Minibinder design against an NrdR-like repressor domain

A phenylalanine on one of the target's helices marks this site, with nonpolar side chains beside it and charged residues farther out. The target is the transcriptional repressor NrdR-like N-terminal domain-containing protein from Candidatus Saccharibacteria, and the binder is an 84-residue helical miniprotein. All structures and binding effects described here are computed, not measured.

Target sequence: MICIYCLSQKTRVLNSRAHRKNPLVWRRRTCTSCGKIFTSYERPSCDDLLIENSHGESNRFNIGTLTISIYLASQHNKKQALYDSFYIAQTVELEVIKISANRLPNDHINTYDLVKITYSILRRFDEAIAMQYAIQQGYISSIKRQRGRPSIQKNDNY

Starting binder: GDEDRERENRNFRYELNYIAIRLAIDSGDEDAMDTIVPFIRAIDAGDREAVLEILRSSEFLRKILDYYGPDEILRMLGLDEDDQ

Here is the predicted structure of the unmutated complex.
């Protein structure tokens, strides 16, 4: 891996540690050209983790977008909400990877599927946050219609 | 091809968002998301001026601007004006 400071290819790993629960390896690296130290993460490629919108367009899953949505649903302590929203968004990403691995190559998860998965995970952490997220993303009306006619979501947000 | 460039732009957008949120967490600023929300939304909207202005004005995001420079950030986001 090249140095993020001077772009020299002369870097080496000082230390590595596999994450206990997530498919991640973090590495502490040093640049032998400029002497600076940085951390890198080795994780599964997410290049093929696409989310299909209501117009048939596919975009890569965006952890930043999901973190914002969860953060805005979390209206308690701003500092705790930032940490929790990012942690939960990472948990959702891993679940989406697992679900996508069980699908056919062209059977992408859509925005509605992502909102549904996110809601299910949020309920396990805080039902108030989950309800607020469901309202903000329009998912709550789909829950209410589980026996009736579903409504088509026009919102491509998650 | 053009598809490879689009893939690279999508990948950079993901990594930039990840890094920006990581920097916000590490800043210890409880109001950091007041910066991150409009930053990510500006990228999604293709608002070149907003992206660069937020990078310039944010103490914790300016590291991104200092490392890449404004032209390279816009090119990697797929927001450069004349990419023919």

That phenylalanine is the target's F86, and the binder's first helix lies across it. Each mutant is made from, and compared with, the incumbent, the best binder so far.

N17S shortens a first-helix asparagine that hydrogen bonds to the target's N62. Binding rises, per model, and the mutant becomes the incumbent. The serine only grazes the target's N62 and G64, so the contacts do not explain the gain; a small residue may simply fit better here.

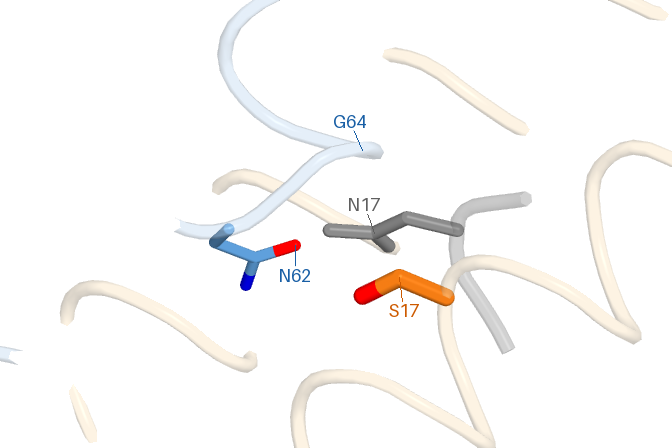
N17S beside the target's N62 and G64, with the old side chain gray, the new one orange and target residues blue. Dashes in these pictures mark polar contacts in a single prediction; some don't hold up in repeat predictions, and the text doesn't count them.

N11Y/E30W replaces an asparagine hydrogen bonded to the target's R60 and a loop glutamate that brushes the target's K78 and K79. The predicted effect on binding is strongly unfavorable. W30 lies against both lysines, but Y11 makes little contact, and the binder's D31 loses its salt bridge to K78. Either aromatic may be a poor match for its charged surroundings.

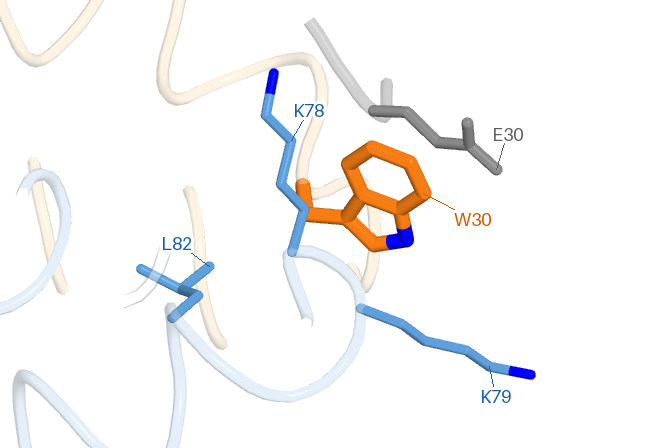
E30W with the target's K78, K79 and L82.

A24I/Y67F changes a first-helix alanine just reaching the target's L82 and a fourth-helix tyrosine that rests on the target's L7 and hydrogen bonds to its Q9. The mutant is predicted to bind far more loosely. I24 packs against L82 and F67 keeps only L7, while the binder's R22, D26 and D31 lose contacts. The bulkier I24 may displace the first helix.

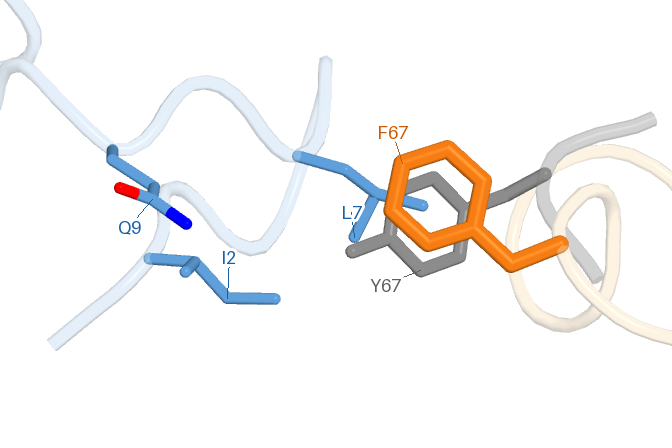
Y67F with the target's I2, L7 and Q9.

Y14W/Y67S changes that same tyrosine and the binder's Y14, which lies along the target's R60 through I63 and hydrogen bonds to its R43 and E93. Binding drops sharply, per model. W14 retains only R60 and I63, and S67 scarcely reaches the target's C6. Both positions give up packing and hydrogen bonds, so either could be responsible.

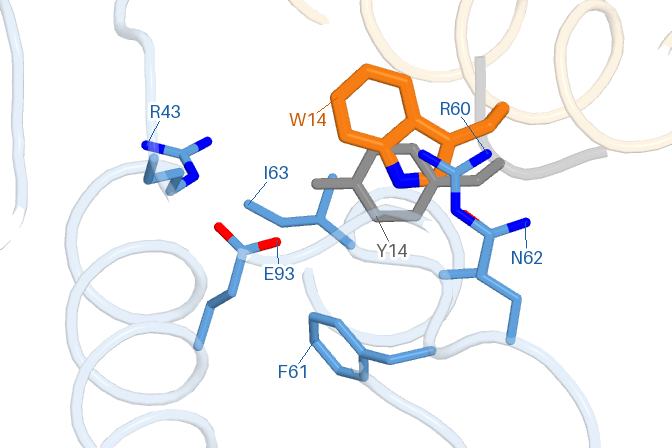
Y14W with the target's R43, R60 through I63, and E93.

S17H/V37L enlarges the serine near the target's N62 and a second-helix valine resting on the target's I68. The computed effect is very unfavorable. H17 hydrogen bonds to N62 and L37 adds the target's Y71, so contacts alone do not account for the loss. Crowding at either position is possible.

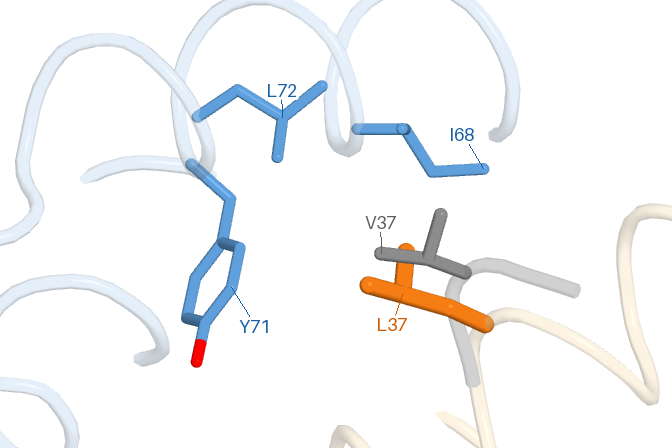
V37L with the target's I68, Y71 and L72.

Y14F/I40Y removes the hydroxyl that bonds to the target's R43 and E93 and enlarges a second-helix isoleucine lying on the target's G64 and I68. The binder is expected to bind much more weakly. No reliable bound arrangement emerges, leaving open whether the missing hydroxyl or the added ring is at fault.

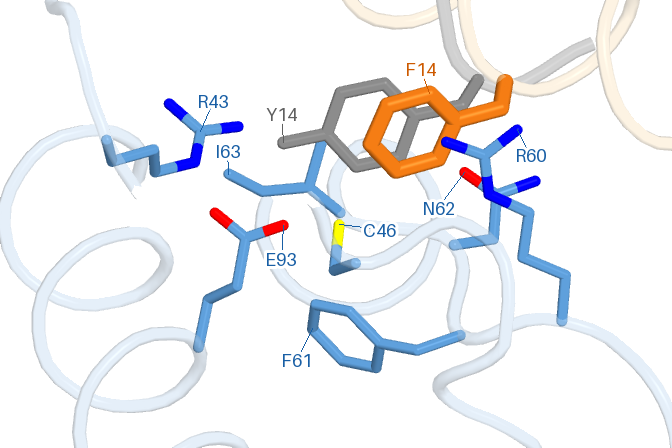
Y14F with target residues including R43, F61 and E93.

Y14L alone puts an aliphatic side chain in place of the tyrosine lining the target's R60 through I63. Modelled binding falls steeply, and again the binder cannot be placed with confidence. This loss belongs to position 14, which probably needs tyrosine's combination of a flat ring and a polar tip.

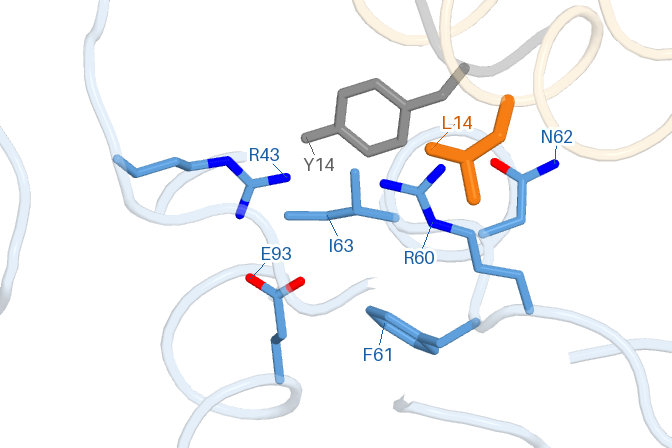
Y14L with the target's R43, R60 through I63, and E93.

D31L/Y67F removes the loop aspartate paired with the target's K78 and the hydroxyl bonded to the target's Q9. The predicted effect is about null, and the incumbent stays. L31 has no lasting contact, while F67 still rests on the target's L7. Unless the mutations offset each other, both polar contacts are dispensable, which points to A24I as the trouble in A24I/Y67F.

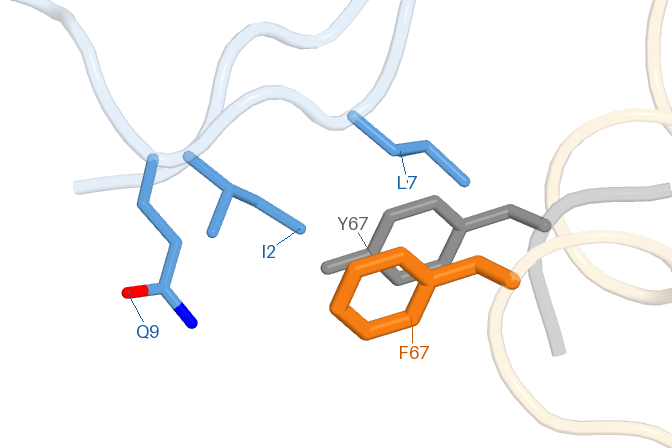
Y67F with the target's I2, L7 and Q9.

R10D/D26A changes a first-helix arginine lying against the target's R60 and an aspartate lying against the target's Y5. The mutant is predicted to bind more tightly and becomes the incumbent. Both new residues keep the same partners. D10 plausibly relieves repulsion between arginines, and A26 may suit an aromatic neighbor better than a charge does, but their shares cannot be separated.

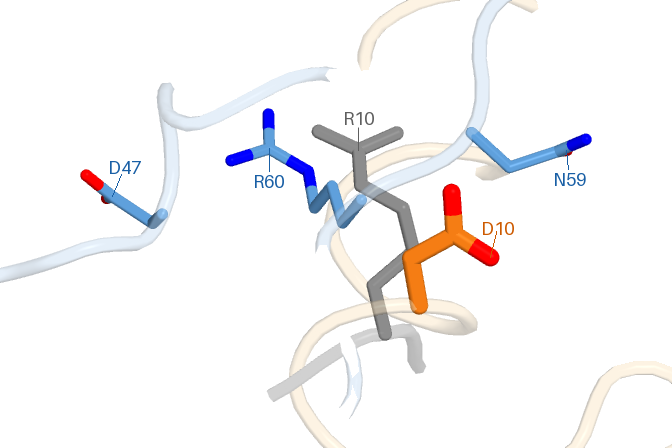
R10D with the target's D47, N59 and R60.

R22V/I25Y alters the first helix where it crosses the target's F86. Both old residues touch that ring; R22 also contacts the target's I4 and hydrogen bonds to its T39 backbone, while I25 contacts the target's L82 and Y83. Binding drops greatly, per model. V22 keeps only I4, and Y25 keeps L82 and Y83. Losing F86 and the backbone bond is a likely cause.

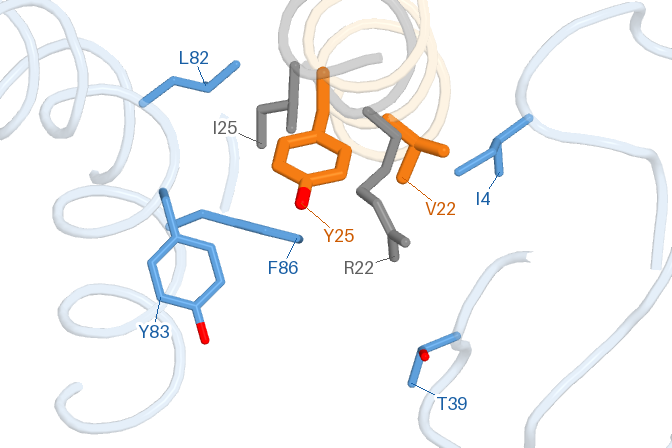
R22V/I25Y with the target's I4, T39, L82, Y83 and F86.

R13Y/I21M replaces a first-helix arginine skimming the target's N62 and an isoleucine seated on the target's T67 and F86. The computed effect is unfavorable. Y13 packs against N62 and M21 keeps both partners, but the binder's Y14 leaves N62, its R22 loses the backbone bond, and its I40 leaves the target's G64. Either mutation may shift the binder's seating.

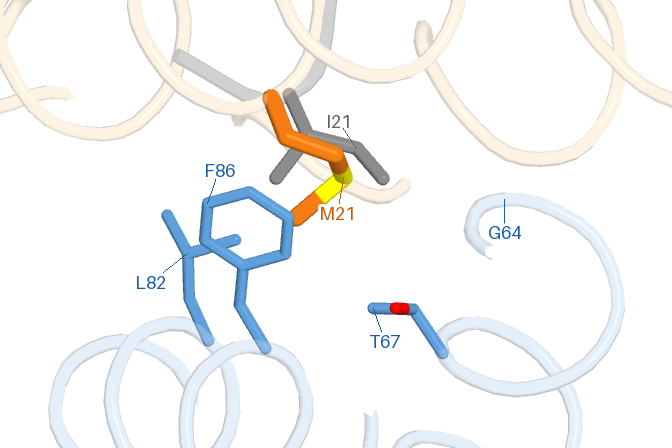
I21M with the target's G64, T67, L82 and F86.

I21H changes only the isoleucine on the target's T67 and F86. The mutant is expected to bind far more loosely. Histidine touches the same residues, but the binder's Y14 and Y18 lose the target's N62 and I63, respectively. A polar ring probably fits this largely nonpolar spot poorly and disturbs its neighbors.

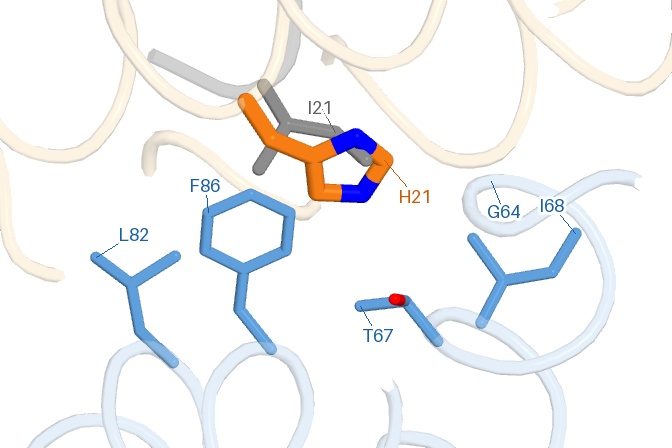
I21H with the target's G64, T67, I68, L82 and F86.

N11R/Y67R replaces an asparagine now only glancing off the target's D47 and R60, and the tyrosine on the target's L7 and Q9. Binding rises, per model, making this the incumbent. R11 forms a salt bridge with D47, and R67 lies along L7 and Q9 and hydrogen bonds to the L7 backbone. The binder's D10 also gains a salt bridge to R60, and its S17 a hydrogen bond to the target's N62. Either arginine could supply the gain.

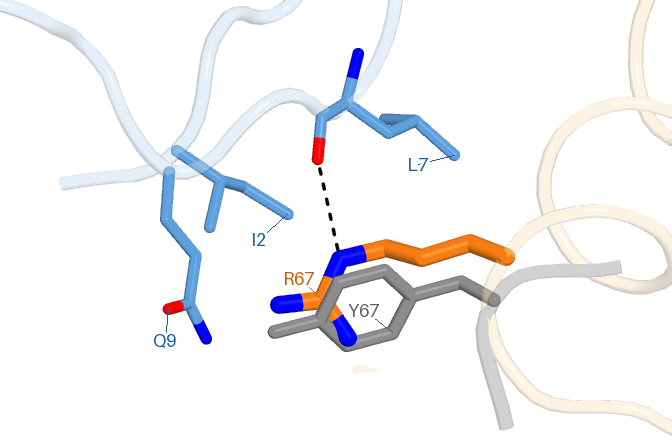
Y67R with the target's I2, L7 and Q9.

R11Y/Y18L replaces the arginine paired with the target's D47 and a first-helix tyrosine spanning the target's I63 and F86. The predicted effect is strongly unfavorable. Y11 hardly engages, L18 keeps only F86, and the binder's Y14 loses the target's F61 and N62. The missing salt bridge and reduced packing may both matter.

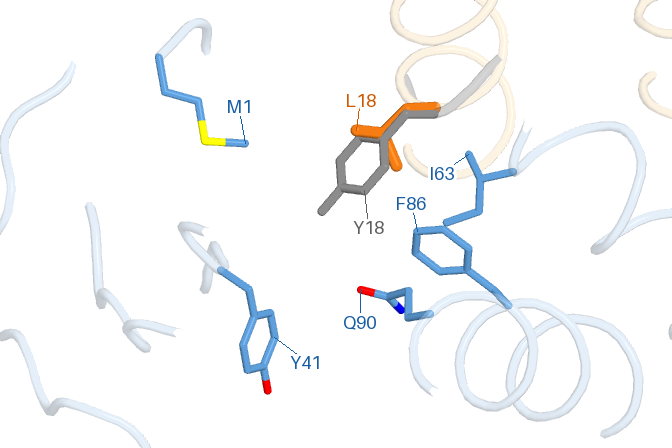
Y18L with target residues including I63, F86 and Q90.

R11M/R22K changes the arginines that bond to the target's D47 and T39 backbone. The mutant is predicted to bind more loosely. M11 touches D47 without a charge to pair with it. K22 keeps the target's I4 and F86 but not the backbone bond, and the binder's L23 leaves the target's L7. Either lost polar interaction could explain the drop.

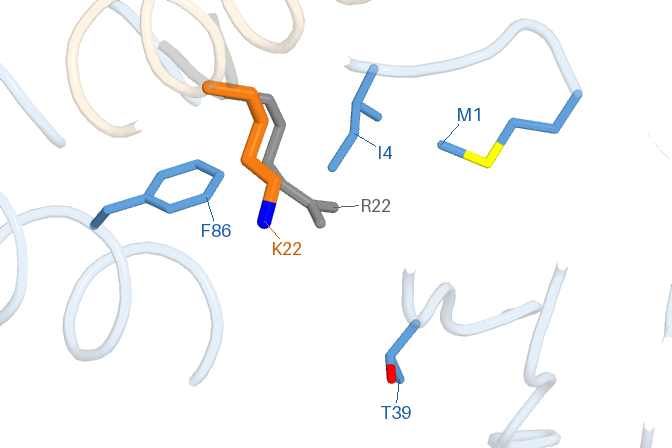
R22K with the target's M1, I4, T39 and F86.

R22Q alone replaces the arginine that lies on the target's I4 and F86 and bonds to its T39 backbone. Binding drops, per model. Glutamine keeps the packing but, like valine and lysine, lacks that bond, and the binder's R7 and Y14 lose the target's R60 and C46, respectively. Arginine's long reach and hydrogen-bonding tip appear to matter here.

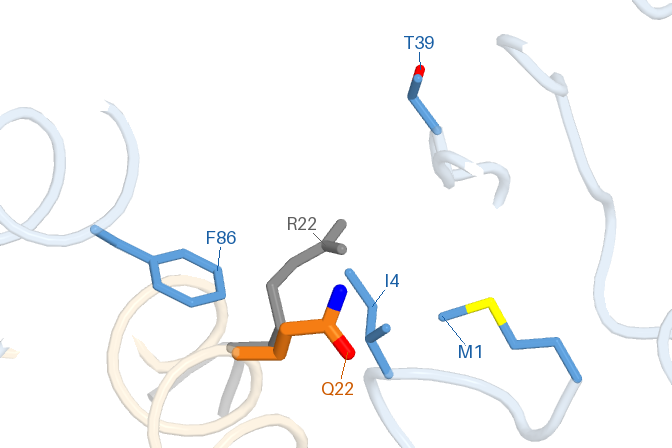
R22Q with the target's M1, I4, T39 and F86.

The best design overall carries R10D/N11R/N17S/D26A/Y67R. It is predicted to bind far better than the starting binder, with a confidently modelled interface.

Final binder: GDEDRERENDRFRYELSYIAIRLAIASGDEDAMDTIVPFIRAIDAGDREAVLEILRSSEFLRKILDRYGPDEILRMLGLDEDDQ

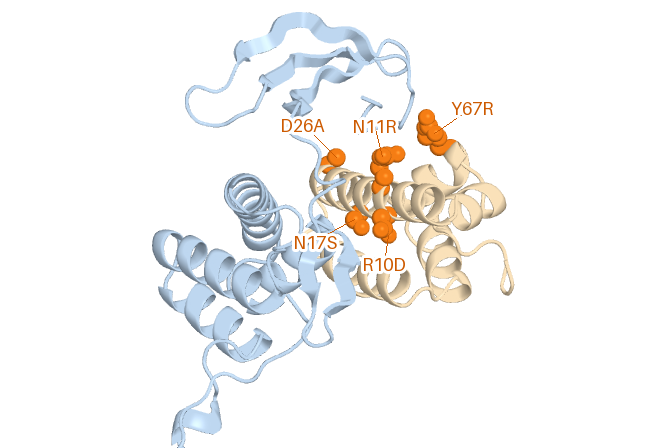
The final complex, with the target pale blue, the binder pale orange and side chains that differ from the start as orange spheres.

Against this target, the predictions favor a first helix that keeps Y14 along the target's F61 through I63 and E93, I21 on the target's T67 and F86, and R22 reaching the target's T39 backbone. Single mutations support each of these. The binder's Y18 and I25 complete the packing around F86, while its M33, V37 and I40 cover the target's I68.

On evidence from paired mutations, the predictions also favor complementary charges, with the binder's D10 facing the target's R60 and its R11 facing D47, along with alanine at 26 and arginine at 67 beside the target's L7. At binder position 17, serine is preferred to asparagine. They disfavor leucine at 14, histidine at 21 and shorter side chains at 22 and, less certainly, tyrosine at 11 or extra bulk at 24, 25, 37 and 40. Added contact does not by itself improve predicted binding.